# Reading an antibody interface with an Ltp family lipoprotein

The starting design is an antibody Fv that sits with its VH CDR-H3 loop between two helical stretches of the target, while VL CDR-L1 rests along one of them. The target is an Ltp family lipoprotein from Pseudomonadota, or possibly one domain of it. All structures and outcomes here come from computation, and none has been measured.

Target sequence: MSRIDYGDISMKFMKIVVTTFLFVSASTWAGDLTGPQNNAARTAKQYLSMSGFSRDGLIQQLSSDAGDGFEISDATVAVDSLNVDWNHQAVKSAKQYLSMMGFSCKGLINQLSSSSGDQFTVEQATHGAKQSGGC

Starting design: VH: QVHLQQSGAELLRPGTSVKMSCKASGYTSTLLVIGWTKQRPGHGLEWIGDINVNDGYTNYNEKFKGKATLTADKSSSTAYMQFSSLTSEDSAIYYCARPRFISPNPVAMDYWGQGTSVTVSS VL: DIILTQDELSNPVTSGESVSISCRSSKSLLLDGGFSLLNWFLQRPGQSPQLLIYLASRRFSGVSDRFSGSGSGTDFTLEISRVKAEDVGVYYCQQYSGGLWTFGGGTKLEIK

Predicted starting complex, target first:
Amino acid sequence: MSRIDYGDISMKFMKIVVTTFLFVSASTWAGDLTGPQNNAARTAKQYLSMSGFSRDGLIQQLSSDAGDGFEISDATVAVDSLNVDWNHQAVKSAKQYLSMMGFSCKGLINQLSSSSGDQFTVEQATHGAKQSGGC
Amino acid sequence: QVHLQQSGAELLRPGTSVKMSCKASGYTSTLLVIGWTKQRPGHGLEWIGDINVNDGYTNYNEKFKGKATLTADKSSSTAYMQFSSLTSEDSAIYYCARPRFISPNPVAMDYWGQGTSVTVSS
Amino acid sequence: DIILTQDELSNPVTSGESVSISCRSSKSLLLDGGFSLLNWFLQRPGQSPQLLIYLASRRFSGVSDRFSGSGSGTDFTLEISRVKAEDVGVYYCQQYSGGLWTFGGGTKLEIK
């Protein structure tokens, strides 16, 4: 067992790993975003203004090579910091689909909830399809 | 990896019809929309229309309504385009392409077929 | 209908130089959130078009960082740094609006 005074080292120096983890974790958990996380959050807001997104779809768009290239951990923290109403996003996406093309109720739910599609949960996709008039 | 394979070159006479195909592979259960473009020699690209392969829903450039007919076979993941009443103006390379969607908006055509050359000669 | 206008390059480009290709839209391509729906493609001789840039400035997967897109609303630029022989071809801009896709007339890049 390390005797290096975990309490004191944590309070005074938390030098290498422990100090870094504690400060980073505390800042992040207290709602402070890092520079990259703030940039990801601003970009996330821009996407949400343009289109409906699921949580996982937005994280993927922000972090993918074909997207914005943020680190997935930064994109995740950023998206979660926005407190988005994902049910409302599902309604927005469903309405946008129905404005462009025809869908059966089942087809719309499948597109909204598919892991290769929009990645809403089945519950969110069902809500979106019903509230948009697609079901 | 998504791949779009188009049917072979066609040599046709004026007044006839042609039907060309675009087969998609590398898909899972996702939205499959196939768009079609025309490129005459020495000219740019011109969008013709698109079709949702899963349900047959179509959108057309008004210029091509009545000229082009888009159909699809969901079971084979294949889109078809038929041109009627061919003229020399229809001599072109025809590409199929997939629109990329950023939930749910199409933003760009990210995968393209190799093209089908159509030559209409009298 | 939206018209996309691309200028010709006045001269063939020397390998290793940088080049800018313009695209102007007859109407604003601005989307909510500050994006502009303007795409760039390269069509190499004898090949299908390939996507380079989407939403005015986003590089597609696998596209070299020598390509960059900029602009908003009606005026857009594709910048190609350190031009190589493999960059020869025709560059097209493209937009989507109201269910319609339209392309610019193309800008040919040649190397001397």

Numbering runs sequentially along each chain rather than following an antibody scheme. Binder residues are marked VH or VL.

CDR-H3 reaches target S51, G52, F53, Q96, Y97, M100 and M101. CDR-L1 covers target Q46, Y47, S49 and M50, and VL R58 forms a salt bridge with target D68. Each variant is built on, and compared with, the running best, which is initially the starting design.

## Variant 1: VH F101M

VH F101, in CDR-H3, lies against target M101. What happens when flexible methionine replaces its ring?

Prediction: The substitution is predicted to be tolerated, with no clear change, and the running best stays. Methionine only brushes target Y97 and M101, which suggests that close aromatic packing is not essential here.

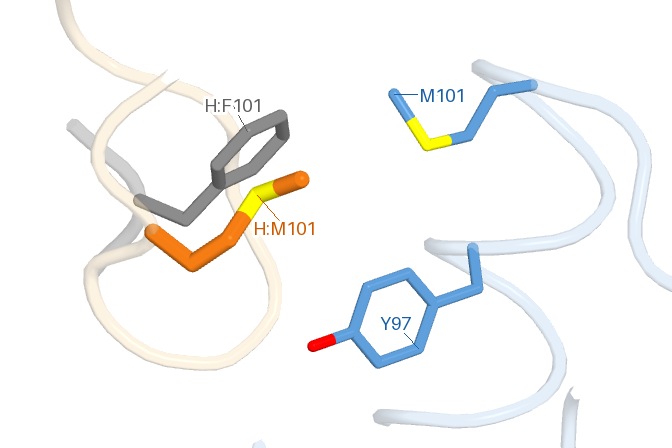
VH F101M near target Y97 and M101, with the old side chain gray, the new one orange and target residues blue. Only one of the repeated predictions is pictured each time, with dashes for its possible hydrogen bonds; the description keeps to bonds found in a majority of the models.

## Variant 2: VH F101Y and VL G33R

VH F101 touches target M101, and the backbone of VL G33, in CDR-L1, hydrogen-bonds to target Q46. How do an added hydroxyl and a long cationic side chain fare?

Prediction: Computed binding goes down sharply, and the Fv has no reliable placement. Arginine may crowd a spot where glycine lies close to the helix, but the tyrosine could also contribute.

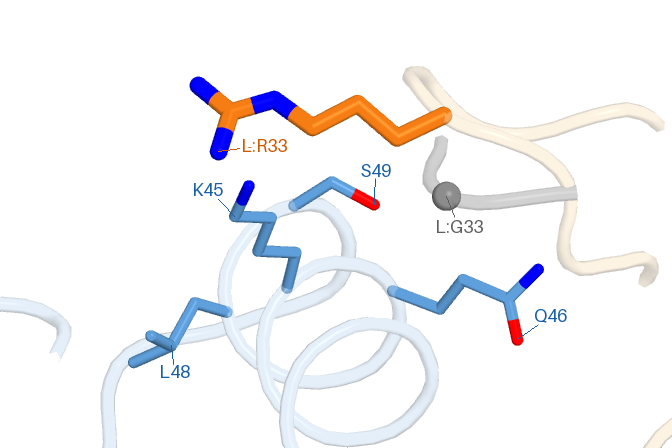
VL G33R beside target K45, Q46, L48 and S49.

## Variant 3: VL L31M and VL F35V

In CDR-L1, VL L31 contacts target M50, and VL F35 spans target Q46, Y47 and M50. What follows from changing both hydrophobic side chains?

Prediction: The modelled interface deteriorates severely, leaving the binding geometry uncertain. Valine probably cannot cover the same surface as the ring, though the methionine's share is unknown.

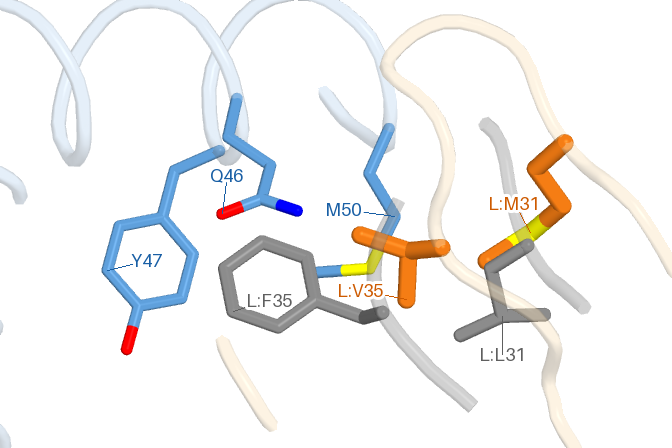
VL F35V and L31M with target Q46, Y47 and M50.

## Variant 4: VL G33D and VL W101Y

VL G33 bonds to target Q46 through its backbone, while VL W101, in CDR-L3, has no consistent target contact. What do an acid and a smaller aromatic do?

Prediction: Predicted binding is much weaker, with no dependable docking. Aspartate may strain CDR-L1, or losing tryptophan may disturb the Fv's own packing.

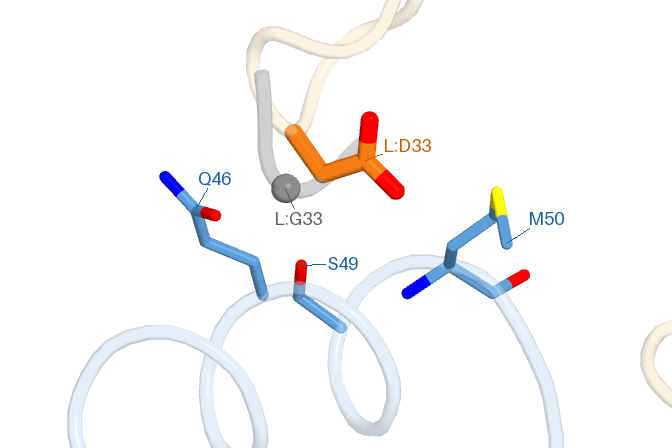
VL G33D near target Q46, S49 and M50.

## Variant 5: VL F35N and VL F60S

VL F35 covers target Q46, Y47 and M50, whereas VL F60, in CDR-L2, makes no lasting target contact. How does the design respond when both become small and polar?

Prediction: The pair is predicted to be highly damaging, and no clear complex emerges. Lost hydrophobic cover over target M50 is a plausible cause, although an indirect effect of the serine remains possible.

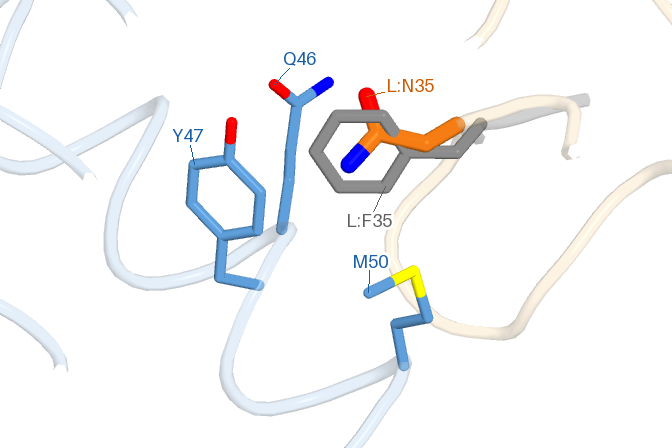
VL F35N laid onto the running best's pose, with target Q46, Y47 and M50.

## Variant 6: VL D32Y

VL D32, in CDR-L1, rests against target S49. What is the effect of a large, uncharged ring here?

Prediction: Computed binding goes down steeply, and the Fv's position becomes uncertain. This substitution alone is responsible. The short acid may help shape the loop, or simply fit better beside the helix.

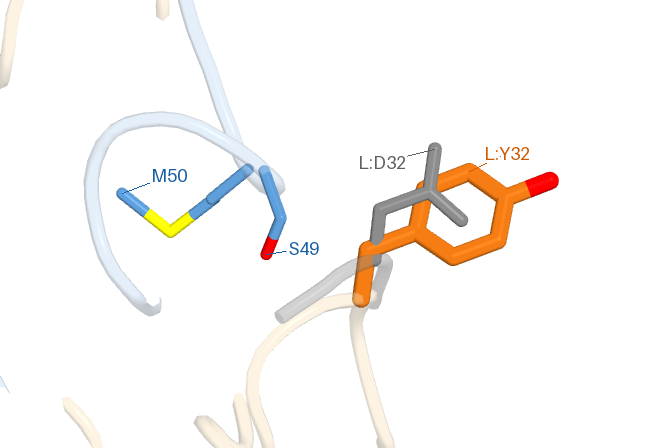
VL D32Y next to target S49 and M50.

## Variant 7: VL G33H and VL F35L

VL G33 hydrogen-bonds to target Q46, and VL F35 touches target Q46, Y47 and M50. How do histidine and leucine perform in their places?

Prediction: The modelled interface deteriorates greatly and lacks a trustworthy arrangement. Leucine stays hydrophobic but loses the flat face, while histidine adds bulk. Either could spoil the fit.

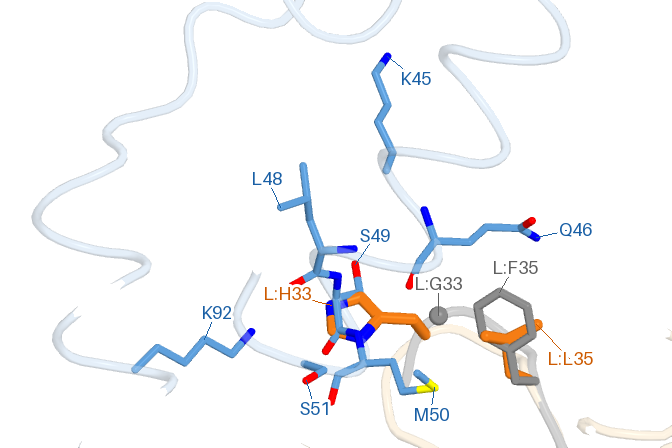
VL F35L and G33H laid onto the running best's pose, near target Q46, S49 and M50.

## Variant 8: VH P106S and VL F35S

VH P106, in CDR-H3, contacts target M100, and VL F35 lies over target Q46, Y47 and M50. What does serine do at both positions?

Prediction: Predicted binding is far weaker, with no settled orientation. Removing nonpolar cover from two target methionines at once probably costs too much.

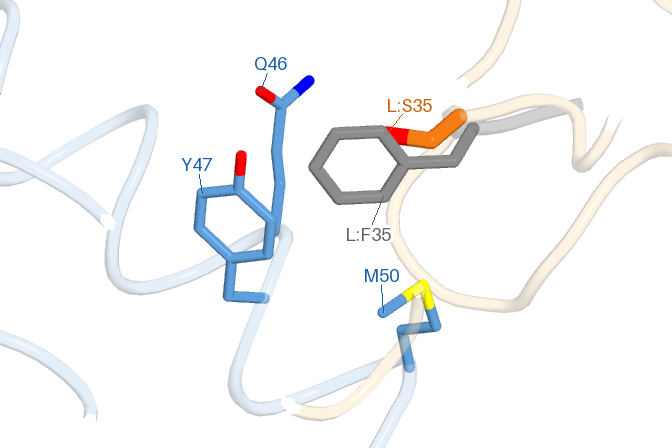
VL F35S laid onto the running best's pose, with target Q46, Y47 and M50.

## Variant 9: VH I102R and VL G33L

VH I102, in CDR-H3, touches target F53 and Q61 and makes a backbone hydrogen bond to target S51. VL G33 bonds to target Q46. What happens when both grow?

Prediction: This combination is predicted to be severely damaging, and the docking is unreliable. Arginine may put charge where nonpolar packing is preferred, and leucine may crowd CDR-L1.

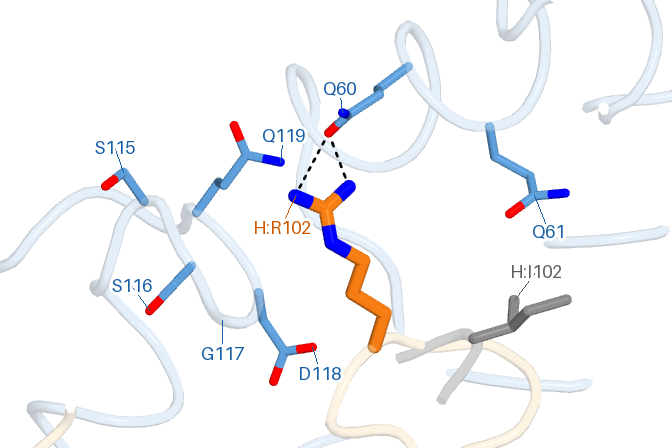
VH I102R with target Q60, Q61, S116 and D118.

## Variant 10: VH S103R and VL G33N

VH S103, in CDR-H3, touches target F53 and hydrogen-bonds to target S51, D118 and the G52 backbone. VL G33 bonds to target Q46. How do longer polar side chains fare?

Prediction: Computed binding goes down heavily, without a credible bound arrangement. Arginine could in principle pair with target D118 but may lack room, and the asparagine's effect cannot be separated out.

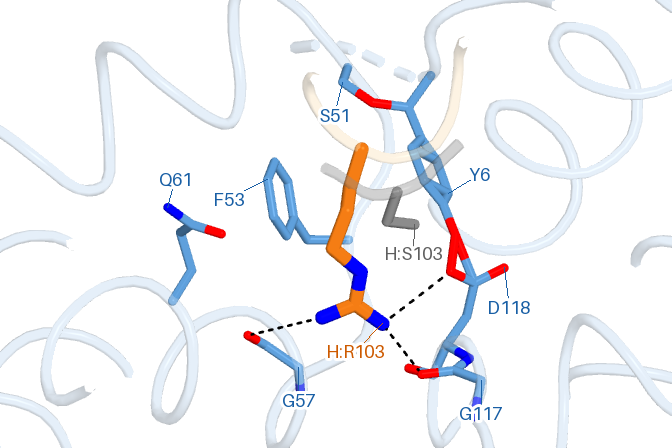
VH S103R among target S51, F53, Q61 and D118.

## Variant 11: VH S103D and VL Y54H

VH S103 bonds to target S51, G52 and D118. Framework residue VL Y54 leans on target A66, hydrogen-bonding to its backbone and to target Q61. What do aspartate and histidine bring?

Prediction: The modelled interface deteriorates drastically, and its geometry is unresolved. Aspartate may crowd the site and repel target D118, while histidine may fall short of tyrosine's partners.

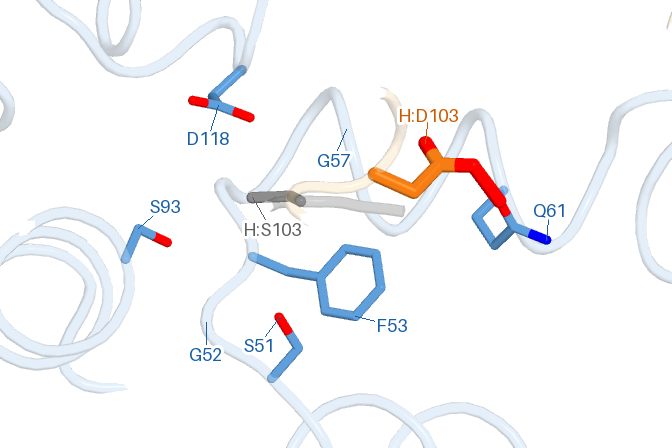
VH S103D near target S51, G52, F53 and D118.

## Variant 12: VH N54D and VH N105V

VH N54, in CDR-H2, has no regular target contact, and VH N105, in CDR-H3, hydrogen-bonds to target S51. What comes of making the first acidic and the second hydrophobic?

Prediction: Predicted binding is stronger, and this becomes the running best. The aspartate still makes no steady contact, valine only grazes target S51 and Q96, and VH L31 loses its backbone bond to target Q111. These contacts do not explain the gain, and neither substitution can be credited alone.

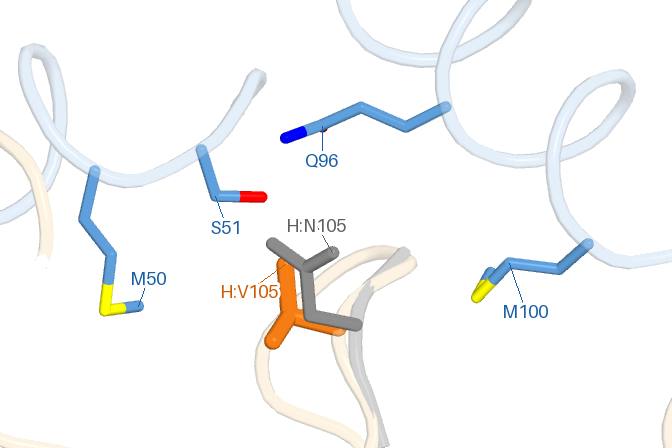
VH N105V with target M50, S51, Q96 and M100.

## Variant 13: VH S103G

In the new running best, VH S103 hydrogen-bonds to the target G52 backbone and touches target F53. What if its side chain is removed?

Prediction: Computed binding goes up substantially, making this the running best. Glycine lightly touches target S51, G52, F53, Y97 and D118, and the Fv repositions. VH T30 now meets target S116, the VH I102 backbone bonds to target S51, and VL Y96 reaches target M100. VH R100 and VL Y54 lose their bonds to target Q61, and VL Y54 loses its packing against target A66.

Glycine's small size and flexibility probably let the loop settle better, consistent with the poor outcomes of the variants carrying arginine or aspartate here.

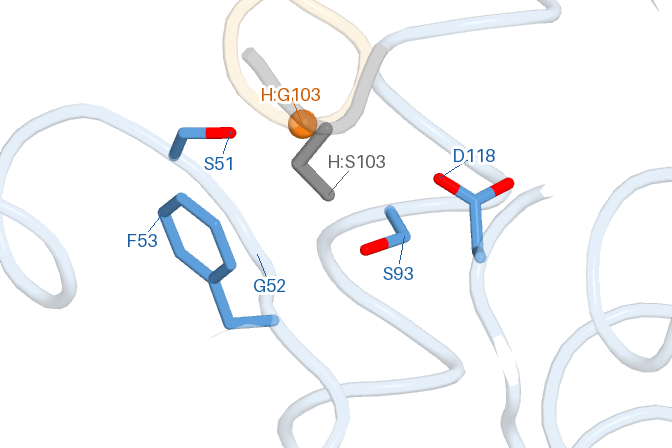
VH S103G beside target S51, G52, F53, S93 and D118.

## Variant 14: VL D32Y and VL F35Y

VL D32 touches target S49, and VL F35 covers target Q46, Y47 and M50. How does a pair of tyrosines behave?

Prediction: The pair is predicted to be very damaging, so the running best stays. VL Y35 hydrogen-bonds to target Q46 and keeps target M50 but loses target Y47. VL Y32 only skims target S49 and M50. New contacts from VH P104 to target S51 and VL R58 to target Y47 do not compensate. Given variant 6, VL D32Y is the likelier cause.

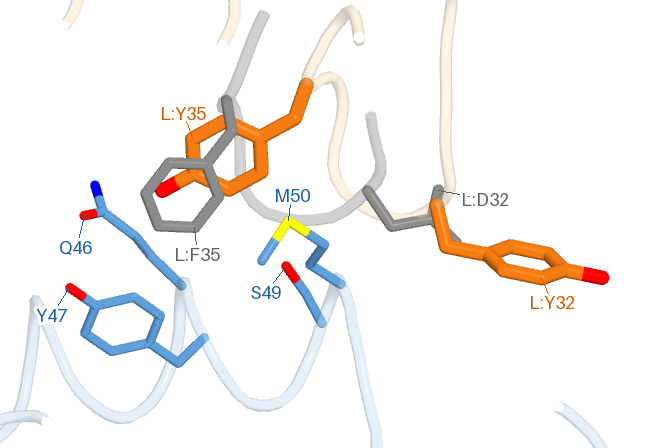
VL F35Y and D32Y with target Q46, Y47, S49 and M50.

## Variant 15: VH P104A and VL G99N

VH P104, in CDR-H3, lies against target S93, Q96 and Y97. VL G99, in CDR-L3, has no persistent target contact. What results from shrinking one and extending the other?

Prediction: The modelled interface improves, giving a new running best. VH A104 keeps target Q96 and Y97 and forms a backbone hydrogen bond to target S51. VL N99 bonds to the target S99 backbone and touches target M100, while VH V105 gains target M50. VH I102 loses its S51 bond and F53 contact, and VL Y96 leaves target M100.

Alanine has a backbone NH that proline lacks, and asparagine adds polar reach, so either or both may help.

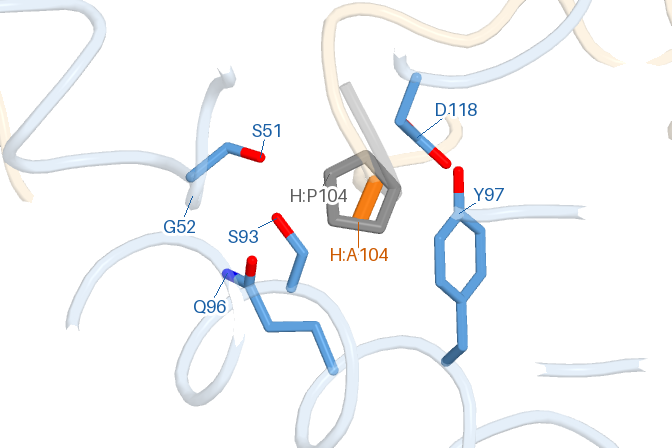
VH P104A with target S51, S93, Q96 and Y97.

## Variant 16: VL D32Q and VL G33D

VL D32 contacts target S49, and VL G33 bonds to target Q46. What happens when the negative charge moves one position along?

Prediction: Predicted binding is weaker, and the running best is unchanged. VL D33 keeps the backbone bond and touches target S49, while VL Q32 makes only slight contact with that serine. Position 33 can therefore hold a side chain, but the original pair may suit the loop's shape better.

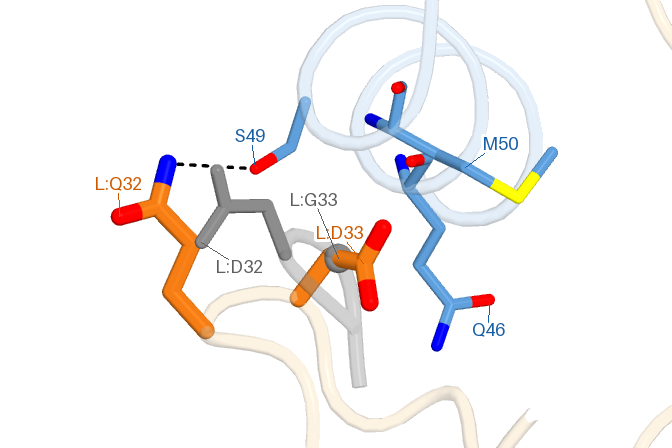
VL G33D and D32Q near target Q46, S49 and M50.

## The overall best design

Variant 15 is the overall best, carrying VH N54D, S103G, P104A and N105V with VL G99N. Its predicted binding is far stronger than the starting design's, and its interface is modelled with confidence.

Final design: VH: QVHLQQSGAELLRPGTSVKMSCKASGYTSTLLVIGWTKQRPGHGLEWIGDINVDDGYTNYNEKFKGKATLTADKSSSTAYMQFSSLTSEDSAIYYCARPRFIGAVPVAMDYWGQGTSVTVSS VL: DIILTQDELSNPVTSGESVSISCRSSKSLLLDGGFSLLNWFLQRPGQSPQLLIYLASRRFSGVSDRFSGSGSGTDFTLEISRVKAEDVGVYYCQQYSGNLWTFGGGTKLEIK

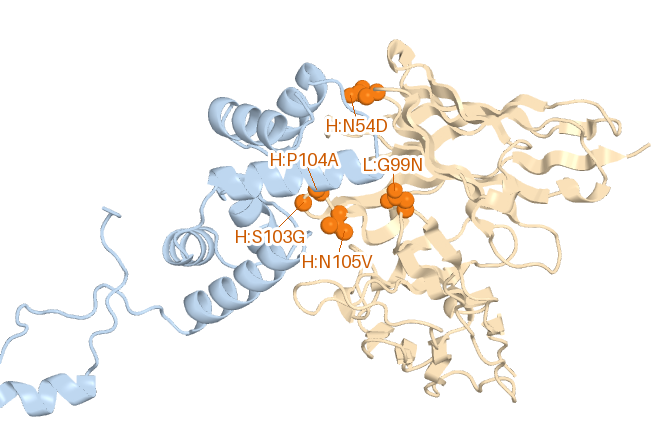
The whole final complex, with the target pale blue, the binder pale orange and side chains that differ from the start as orange spheres.

## What this target wants from a binder

The predictions favor a compact CDR-H3 tip. Glycine at VH 103 is the clearest single gain. Alanine at VH 104 and valine at VH 105, each introduced with a second substitution, fit around target S51.

They also favor nonpolar cover for the target's methionines. VL L31, VL F35, VH I102 and VH V105 surround target M50, while VH L31, Y57, F101 and P106 cover target M100 and M101. Methionine is also tolerated at VH 101 in the starting design.

Polar contacts complete the modelled interface: VL R58 with target Y47 and D68, VL N99 with target S99, VL Y54 and VH R100 with the target A66 backbone, and VH T30 with target Q111 and S116.

The predictions argue against bulk or charge at VH 103 and tyrosine at VL 32. They favor keeping VL D32, G33 and F35, since every variant altering them fares worse, although positions 33 and 35 are only ever changed alongside another residue.